# Nanobody substitutions against a DUF2203 family protein

The starting nanobody covered a helical, largely hydrophobic surface of its target, a bacterial DUF2203 family protein. CDR3 lay across phenylalanine, valine and threonine side chains, while framework residues covered a neighbouring stretch bearing histidine, isoleucine and leucine. All structures and binding outcomes described here were computed, not measured.

Target sequence: MSFRFDRHYTVAQAQALLPRVQQTLARLRELRKAINRFNSQVTRQFPLGFDLGGPALHRHIRRQLEWEDILRNLDDQCIIVRDLDRGLVDFPSLREGREVFLCWEEGEPQIAYWHDLDAGYAGRQPL

Starting nanobody sequence: QVQLAETGGGLVQPGGARTLSCAASESFAKFLQVGWYRQAPGKPRELVAEIGGNGEAYYGDSLKGRFTISRDNAANTVNLQMNNLAPEDTALYYCNAVKFEDFRLVIYWGQGTQVTVSS

Predicted starting complex, target first:
Amino acid sequence: MSFRFDRHYTVAQAQALLPRVQQTLARLRELRKAINRFNSQVTRQFPLGFDLGGPALHRHIRRQLEWEDILRNLDDQCIIVRDLDRGLVDFPSLREGREVFLCWEEGEPQIAYWHDLDAGYAGRQPL
Amino acid sequence: QVQLAETGGGLVQPGGARTLSCAASESFAKFLQVGWYRQAPGKPRELVAEIGGNGEAYYGDSLKGRFTISRDNAANTVNLQMNNLAPEDTALYYCNAVKFEDFRLVIYWGQGTQVTVSS
């Protein structure tokens, strides 16, 4: 029987990652805000003929590259961000030989819940 | 969608020169900016050079004087001339192009062409 994920976390391993995950979520939110703000500015200003090139466009490209790099790194680690605003994160794990998700929402002091791969947040259960 | 294709990569001896070329599936006149970025293993992708529709070129700080970006409107290519290459220039070189469409900026990337400078 093959697993869906290449990496599985114990509760302790996932717990140890939470400070890094919190920093990553904050950075993703910062990047999203800056990217959206620049896109809105361009949408308003481009039809008016403003020059949008140079340093501002380079910063925008660099932000998009960083966003993609962060998502790739999370994917490589099998860390799943379900909802960036809520900070809802799933970690693949094994429970009695079966793949499950350890479920954490930012604000919770520790990893305390799990759910089946198909169940989602609403179906999560205490460890 | 827009496709970008890089050519000109390969092995180069230190001190050597090489020209990279980027071709697009549509006219470069439709883009706000076309440029070259590079990525060495384990490092972030960094700006090498860019050229806007008005012909103004802009370069990464460490690359001034050695690299030149130009447009060839007849061939519909954007070229990067690289001179005096050193091992630290070894990287995957990507063409990119920026277009305003559907009320937003869209950034297109090529697949990259490897430049390897032997030590």

Residues are numbered sequentially along each chain, not by an antibody scheme. Each variant was made from, and compared with, the working design, meaning the best design up to that point.

## 1. Methionine in place of Phe100

Methionine in place of Phe100, in CDR3, left predicted binding unchanged. The phenylalanine had rested against target Val42, Thr43 and Phe46. Methionine kept the two hydrophobic partners while binder Phe103 picked up packing against Thr43, suggesting that the ring was dispensable. The working design kept Phe100.

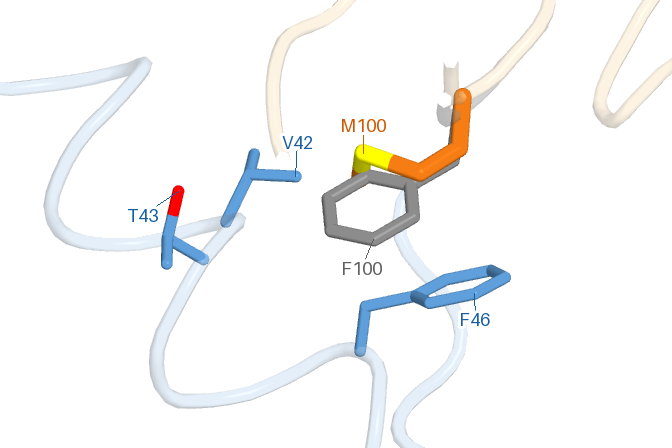
Methionine (orange) in place of binder Phe100 (gray), with target Val42, Thr43 and Phe46 in blue. Only one of the repeated predictions is pictured each time, with dashes for its possible hydrogen bonds; the text counts only contacts that most of the models share.

## 2. Aspartate in place of Tyr58

With aspartate in place of Tyr58 in CDR2, the variant ranked lower and was dropped. The tyrosine had only grazed target His58, and the variant could not be placed reliably on the target, so the contacts did not explain the loss.

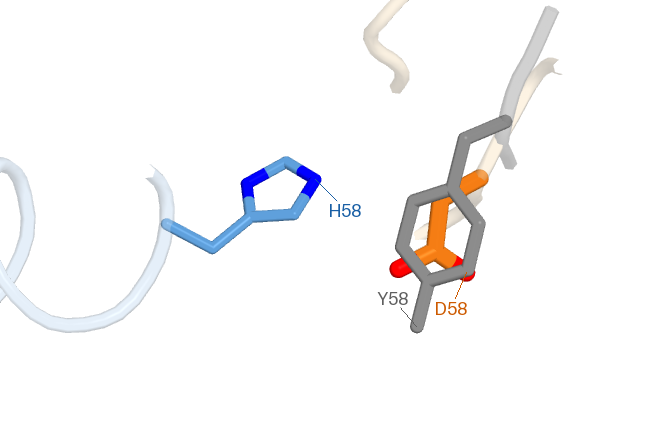
Aspartate in place of binder Tyr58, near target His58.

## 3. Tryptophan in place of Leu105

Tryptophan in place of Leu105, in CDR3, sharply reduced predicted binding. Leucine had fitted against target Phe38 and Val42, whereas the variant gave no dependable bound model. The indole may have been too large for that spot, and leucine stayed.

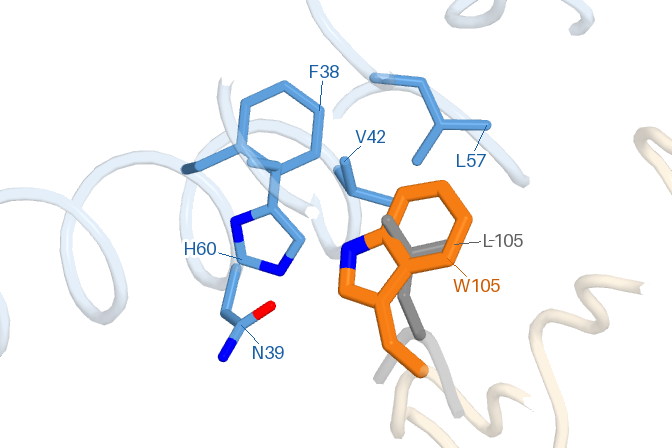
Tryptophan in place of binder Leu105, with target Phe38, Asn39, Val42, Leu57 and His60.

## 4. Threonine in place of Gly52

The modelled interaction got stronger with threonine in place of Gly52 in CDR2. Glycine had made no lasting contact, but threonine reached Gly53 in a target loop. A glycine leaves its backbone exposed, which probably let a short side chain settle against the loop. Thr52 entered the working design.

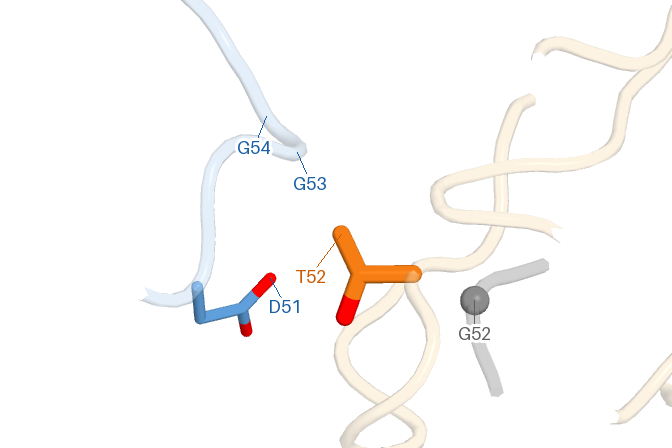
Threonine in place of binder Gly52, beside target Asp51, Gly53 and Gly54.

## 5. Glycine in place of Phe103

Glycine in place of Phe103, in CDR3, ranked about level with the working design. This position hydrogen-bonded to target Thr43 through its backbone, and the bond survived removal of the side chain. The substitution was not carried forward.

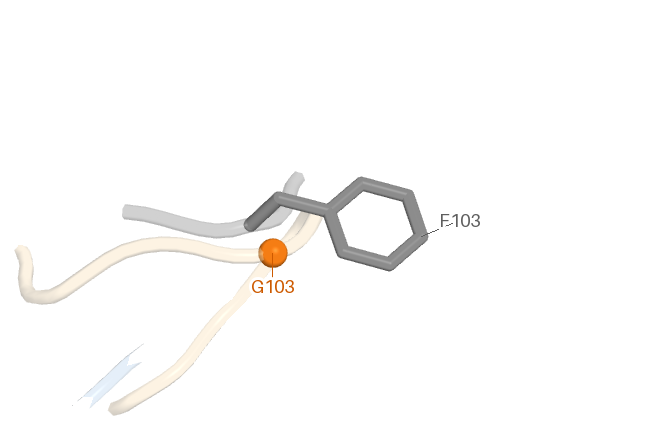
Glycine in place of binder Phe103, with no target residue near enough to be drawn.

## 6. Tyrosine in place of Ile107

Predicted binding was reduced by tyrosine in place of Ile107 in CDR3. Tyrosine retained the contacts with target Ile61 and Gln64 and added a hydrogen bond to target His60, so the contacts alone did not account for the result. Accommodating a larger, more polar group may have cost more than the bond returned. Isoleucine was retained.

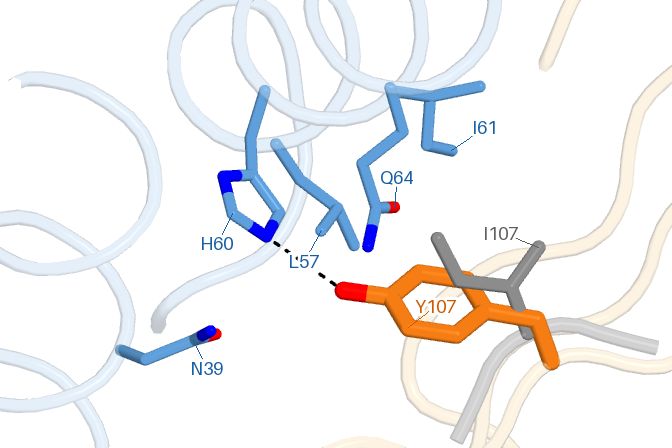
Tyrosine in place of binder Ile107, among target residues including His60, Ile61 and Gln64.

## 7. Tryptophan in place of Thr52 and glycine in place of Phe103

A variant combining tryptophan in place of Thr52 with glycine in place of Phe103 ranked far lower. Tryptophan spread over target Leu52, Gly53, Gly54 and Leu57, and binder Leu105 gained contact with target Leu52. However, binder Gln33 lost its hydrogen bond to the target Gly54 backbone, binder Asn54 lost its bond to target Asp51, and binder Tyr58 left target Pro55.

Binder Gly103 kept the backbone bond to target Thr43 and had been neutral alone. The likelier cause was therefore tryptophan disturbing the polar contacts around the loop. Neither substitution was kept.

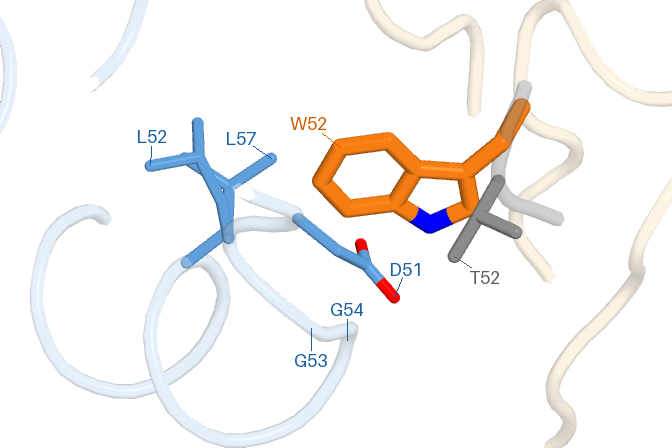
Tryptophan in place of binder Thr52, with target Asp51, Leu52, Gly53, Gly54 and Leu57.

## 8. Tyrosine in place of Thr52

Tyrosine in place of Thr52 made the modelled interaction much weaker. Threonine had sat against target Gly53, but no convincing bound arrangement emerged with tyrosine. This supported the inference that an aromatic ring was too bulky here, and threonine remained.

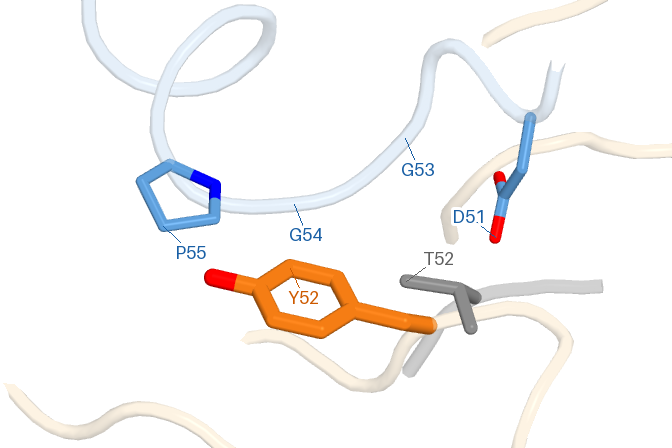
Tyrosine in place of binder Thr52, with target Asp51, Gly53, Gly54 and Pro55.

## 9. Isoleucine in place of Val98

With isoleucine in place of Val98 in CDR3, predicted binding fell steeply. Valine had nestled against target Leu57 and Ile61, while the variant's position on the target was uncertain. Isoleucine is just one methylene larger, which suggested a tight fit with little spare room. Valine was kept.

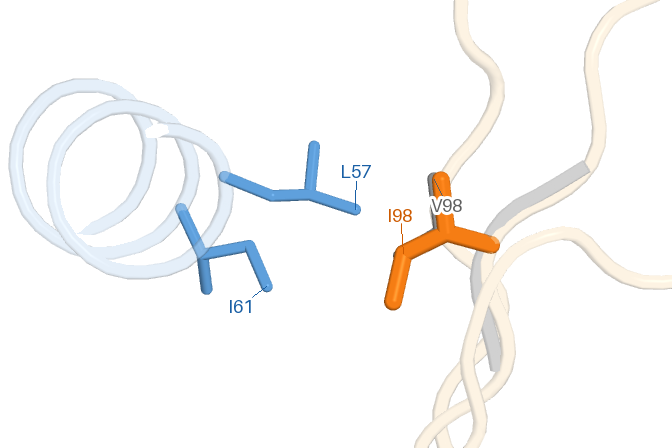
Isoleucine in place of binder Val98, next to target Leu57 and Ile61.

## 10. Arginine in place of Tyr58

Arginine in place of Tyr58 ranked lower and was set aside. In the working design, this tyrosine now lay on target Gly54 and Pro55, and arginine kept only the proline contact. Both charges had fared worse here, so a flat, neutral ring probably suited the surface better.

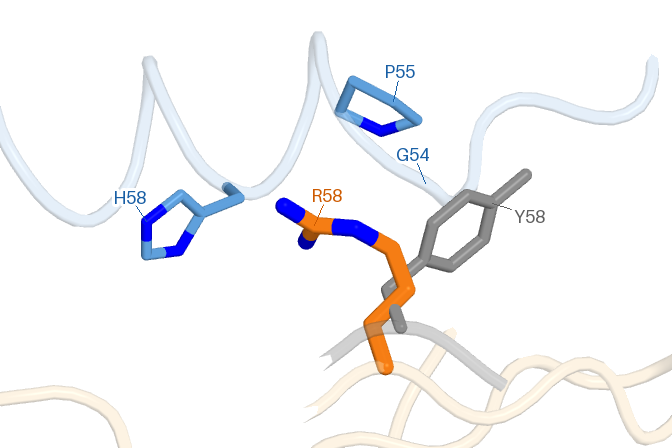
Arginine in place of binder Tyr58, with target Gly54, Pro55 and His58.

## 11. Tryptophan in place of Leu105

Tryptophan in place of Leu105, this time in the design carrying Thr52, again greatly reduced predicted binding. Leucine's fit against target Phe38 and Val42 gave way to a complex that could not be modelled with confidence. The CDR2 change had apparently made no extra room here, and leucine stayed.

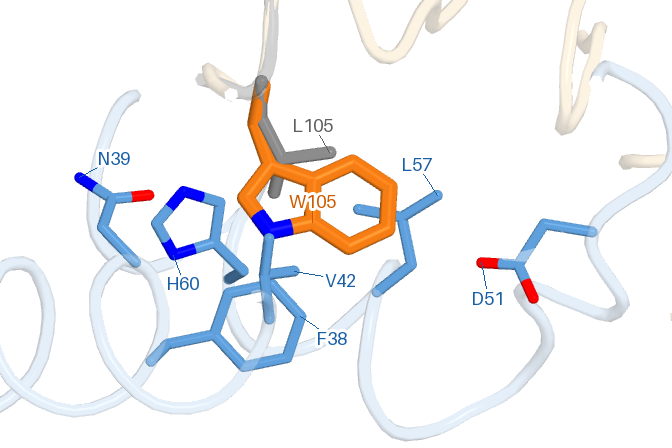
Tryptophan in place of binder Leu105, among target residues including Phe38, Val42 and Leu57.

## 12. Asparagine in place of Leu32

Asparagine in place of Leu32, in CDR1, improved predicted binding. Both side chains touched target Phe46 and Leu52, and the contact changes lay elsewhere. Binder Glu50 gained packing against target Gly53 and a hydrogen bond to the target Gly54 backbone, while binder Thr52 bonded to target Asp51. In exchange, binder Gln33 and Asn54 lost their bonds to target Gly54 and Asp51, respectively, and binder Tyr58 lost contact with target Pro55.

The benefit may thus have come indirectly, from CDR2 resettling on the target loop. Asn32 joined the working design.

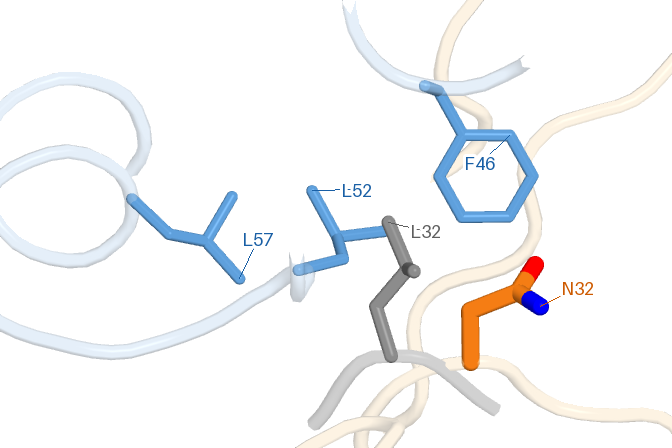
Asparagine in place of binder Leu32, with target Phe46, Leu52 and Leu57.

## 13. Valine in place of Gln33

The ranking hardly moved with valine in place of Gln33 in CDR1. Valine kept the contact with target Leu57 and added target Leu52. Binder Thr52 and Asn54 gained contacts with target Asp51, and binder Arg104 met target Asn39. Meanwhile, binder Glu50 and Thr52 left target Gly53, and binder Gly53 lost its backbone bond to target Asp51. Gains and losses plausibly cancelled, and the variant was not adopted.

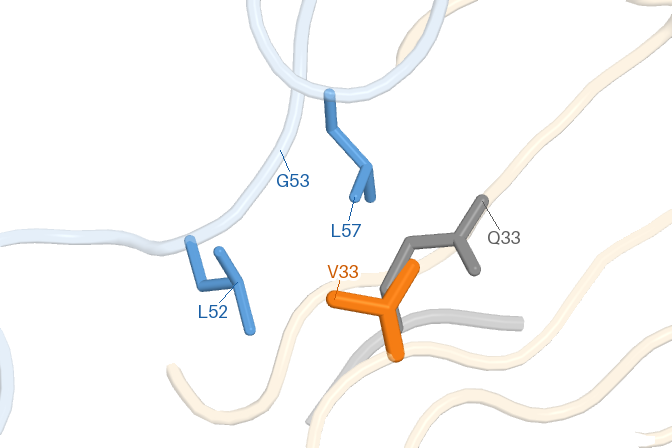
Valine in place of binder Gln33, with target Leu52, Gly53 and Leu57.

## 14. Isoleucine in place of Phe100

Predicted binding was unchanged by isoleucine in place of Phe100. Isoleucine held on to target Val42 and Phe46 and traded target Thr43 for Leu52. As with methionine, a sizeable hydrophobic side chain seemed sufficient. Phenylalanine remained.

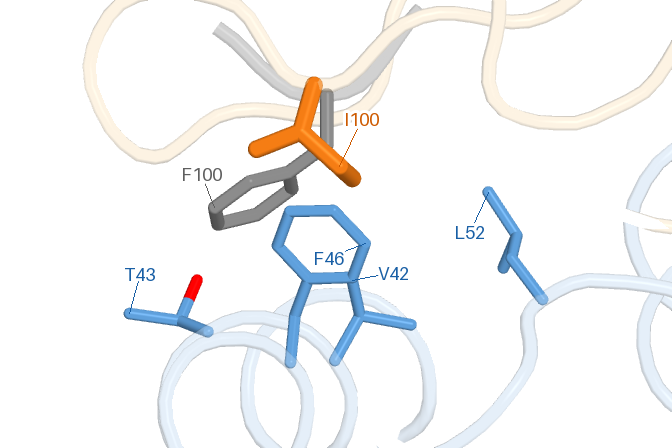
Isoleucine in place of binder Phe100, with target Val42, Thr43, Phe46 and Leu52.

## 15. Glycine in place of Phe103

Glycine in place of Phe103, now in the design carrying Asn32, left the modelled interaction about as strong as before. It removed packing against target Thr43 but preserved the backbone hydrogen bond, again implying that the ring contributed little. The working design did not change.

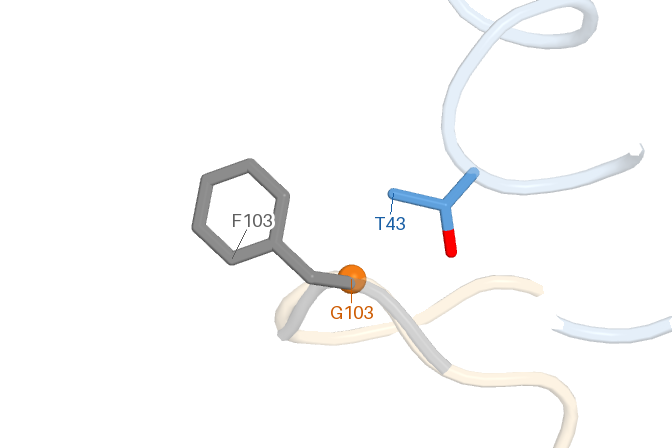
Glycine in place of binder Phe103, beside target Thr43.

## 16. Valine in place of Gln33 and isoleucine in place of Ala57

Together, valine in place of Gln33 and isoleucine in place of Ala57 ranked higher, and both were kept. Valine again touched target Leu52 as well as Leu57. Binder Glu50 took over from binder Tyr37 in bonding to and packing against target His58. Binder Tyr58 regained target Pro55, and binder Phe103 stopped packing against target Thr43.

Valine alone had been neutral, which pointed to the CDR2 isoleucine or to the combination. Neither residue at binder position 57 made a consistent target contact, so any effect was presumably indirect.

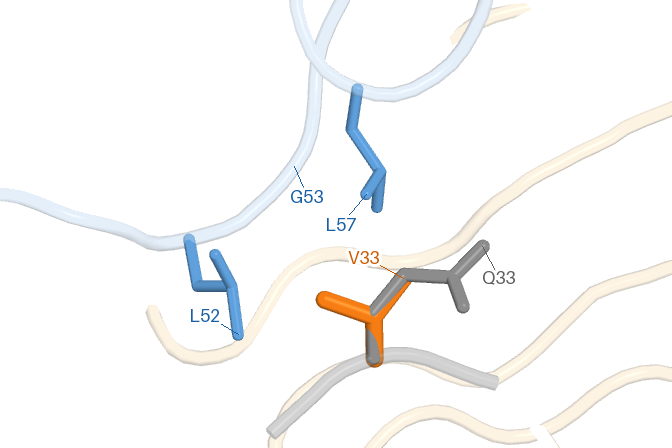
Valine in place of binder Gln33, alongside target Leu52, Gly53 and Leu57.

## The best design

Variant 16 was the best overall and ranked far higher than the starting nanobody. It carried Asn32, Val33, Thr52 and Ile57, and its interface was predicted with confidence.

Final sequence: QVQLAETGGGLVQPGGARTLSCAASESFAKFNVVGWYRQAPGKPRELVAEITGNGEIYYGDSLKGRFTISRDNAANTVNLQMNNLAPEDTALYYCNAVKFEDFRLVIYWGQGTQVTVSS

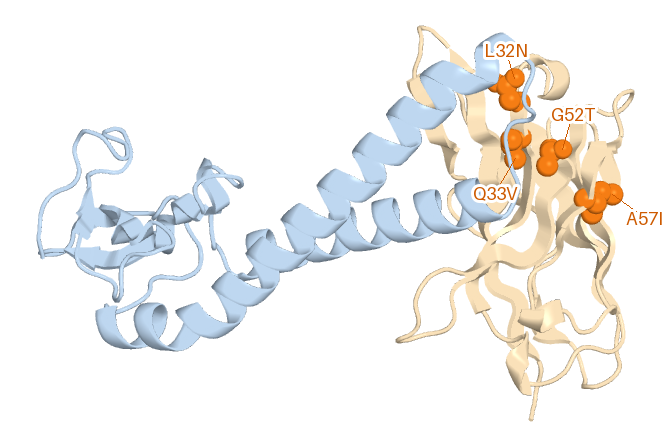
The final complex, with the target in pale blue, the binder in pale orange and side chains that differ from the start as orange spheres.

## What the predictions favored

On the target's helices, the predictions favored hydrophobic side chains of closely matched size. Binder Leu105 covered target Phe38 and Val42, while framework Tyr37, Arg45, Leu47 and Trp109, never varied, covered target His58, Ile61 and Leu65. Binder position 100 accepted phenylalanine, methionine or isoleucine, and position 103 appeared to need only its backbone.

At the target loop from Asp51 to Gly54, they favored polar contacts from binder Glu50, a compact Thr52 and the adjoining CDR2 backbone, flanked by the ring of binder Tyr58. Asparagine was preferred to leucine at binder position 32, and binder Val33 and Ile57 were favored as a pair.

The substitutions to avoid in the binder were aromatic rings at 52, charges at 58, and the larger side chains tried at 98, 105 and 107. Even where such bulk made new contacts, predicted binding was reduced.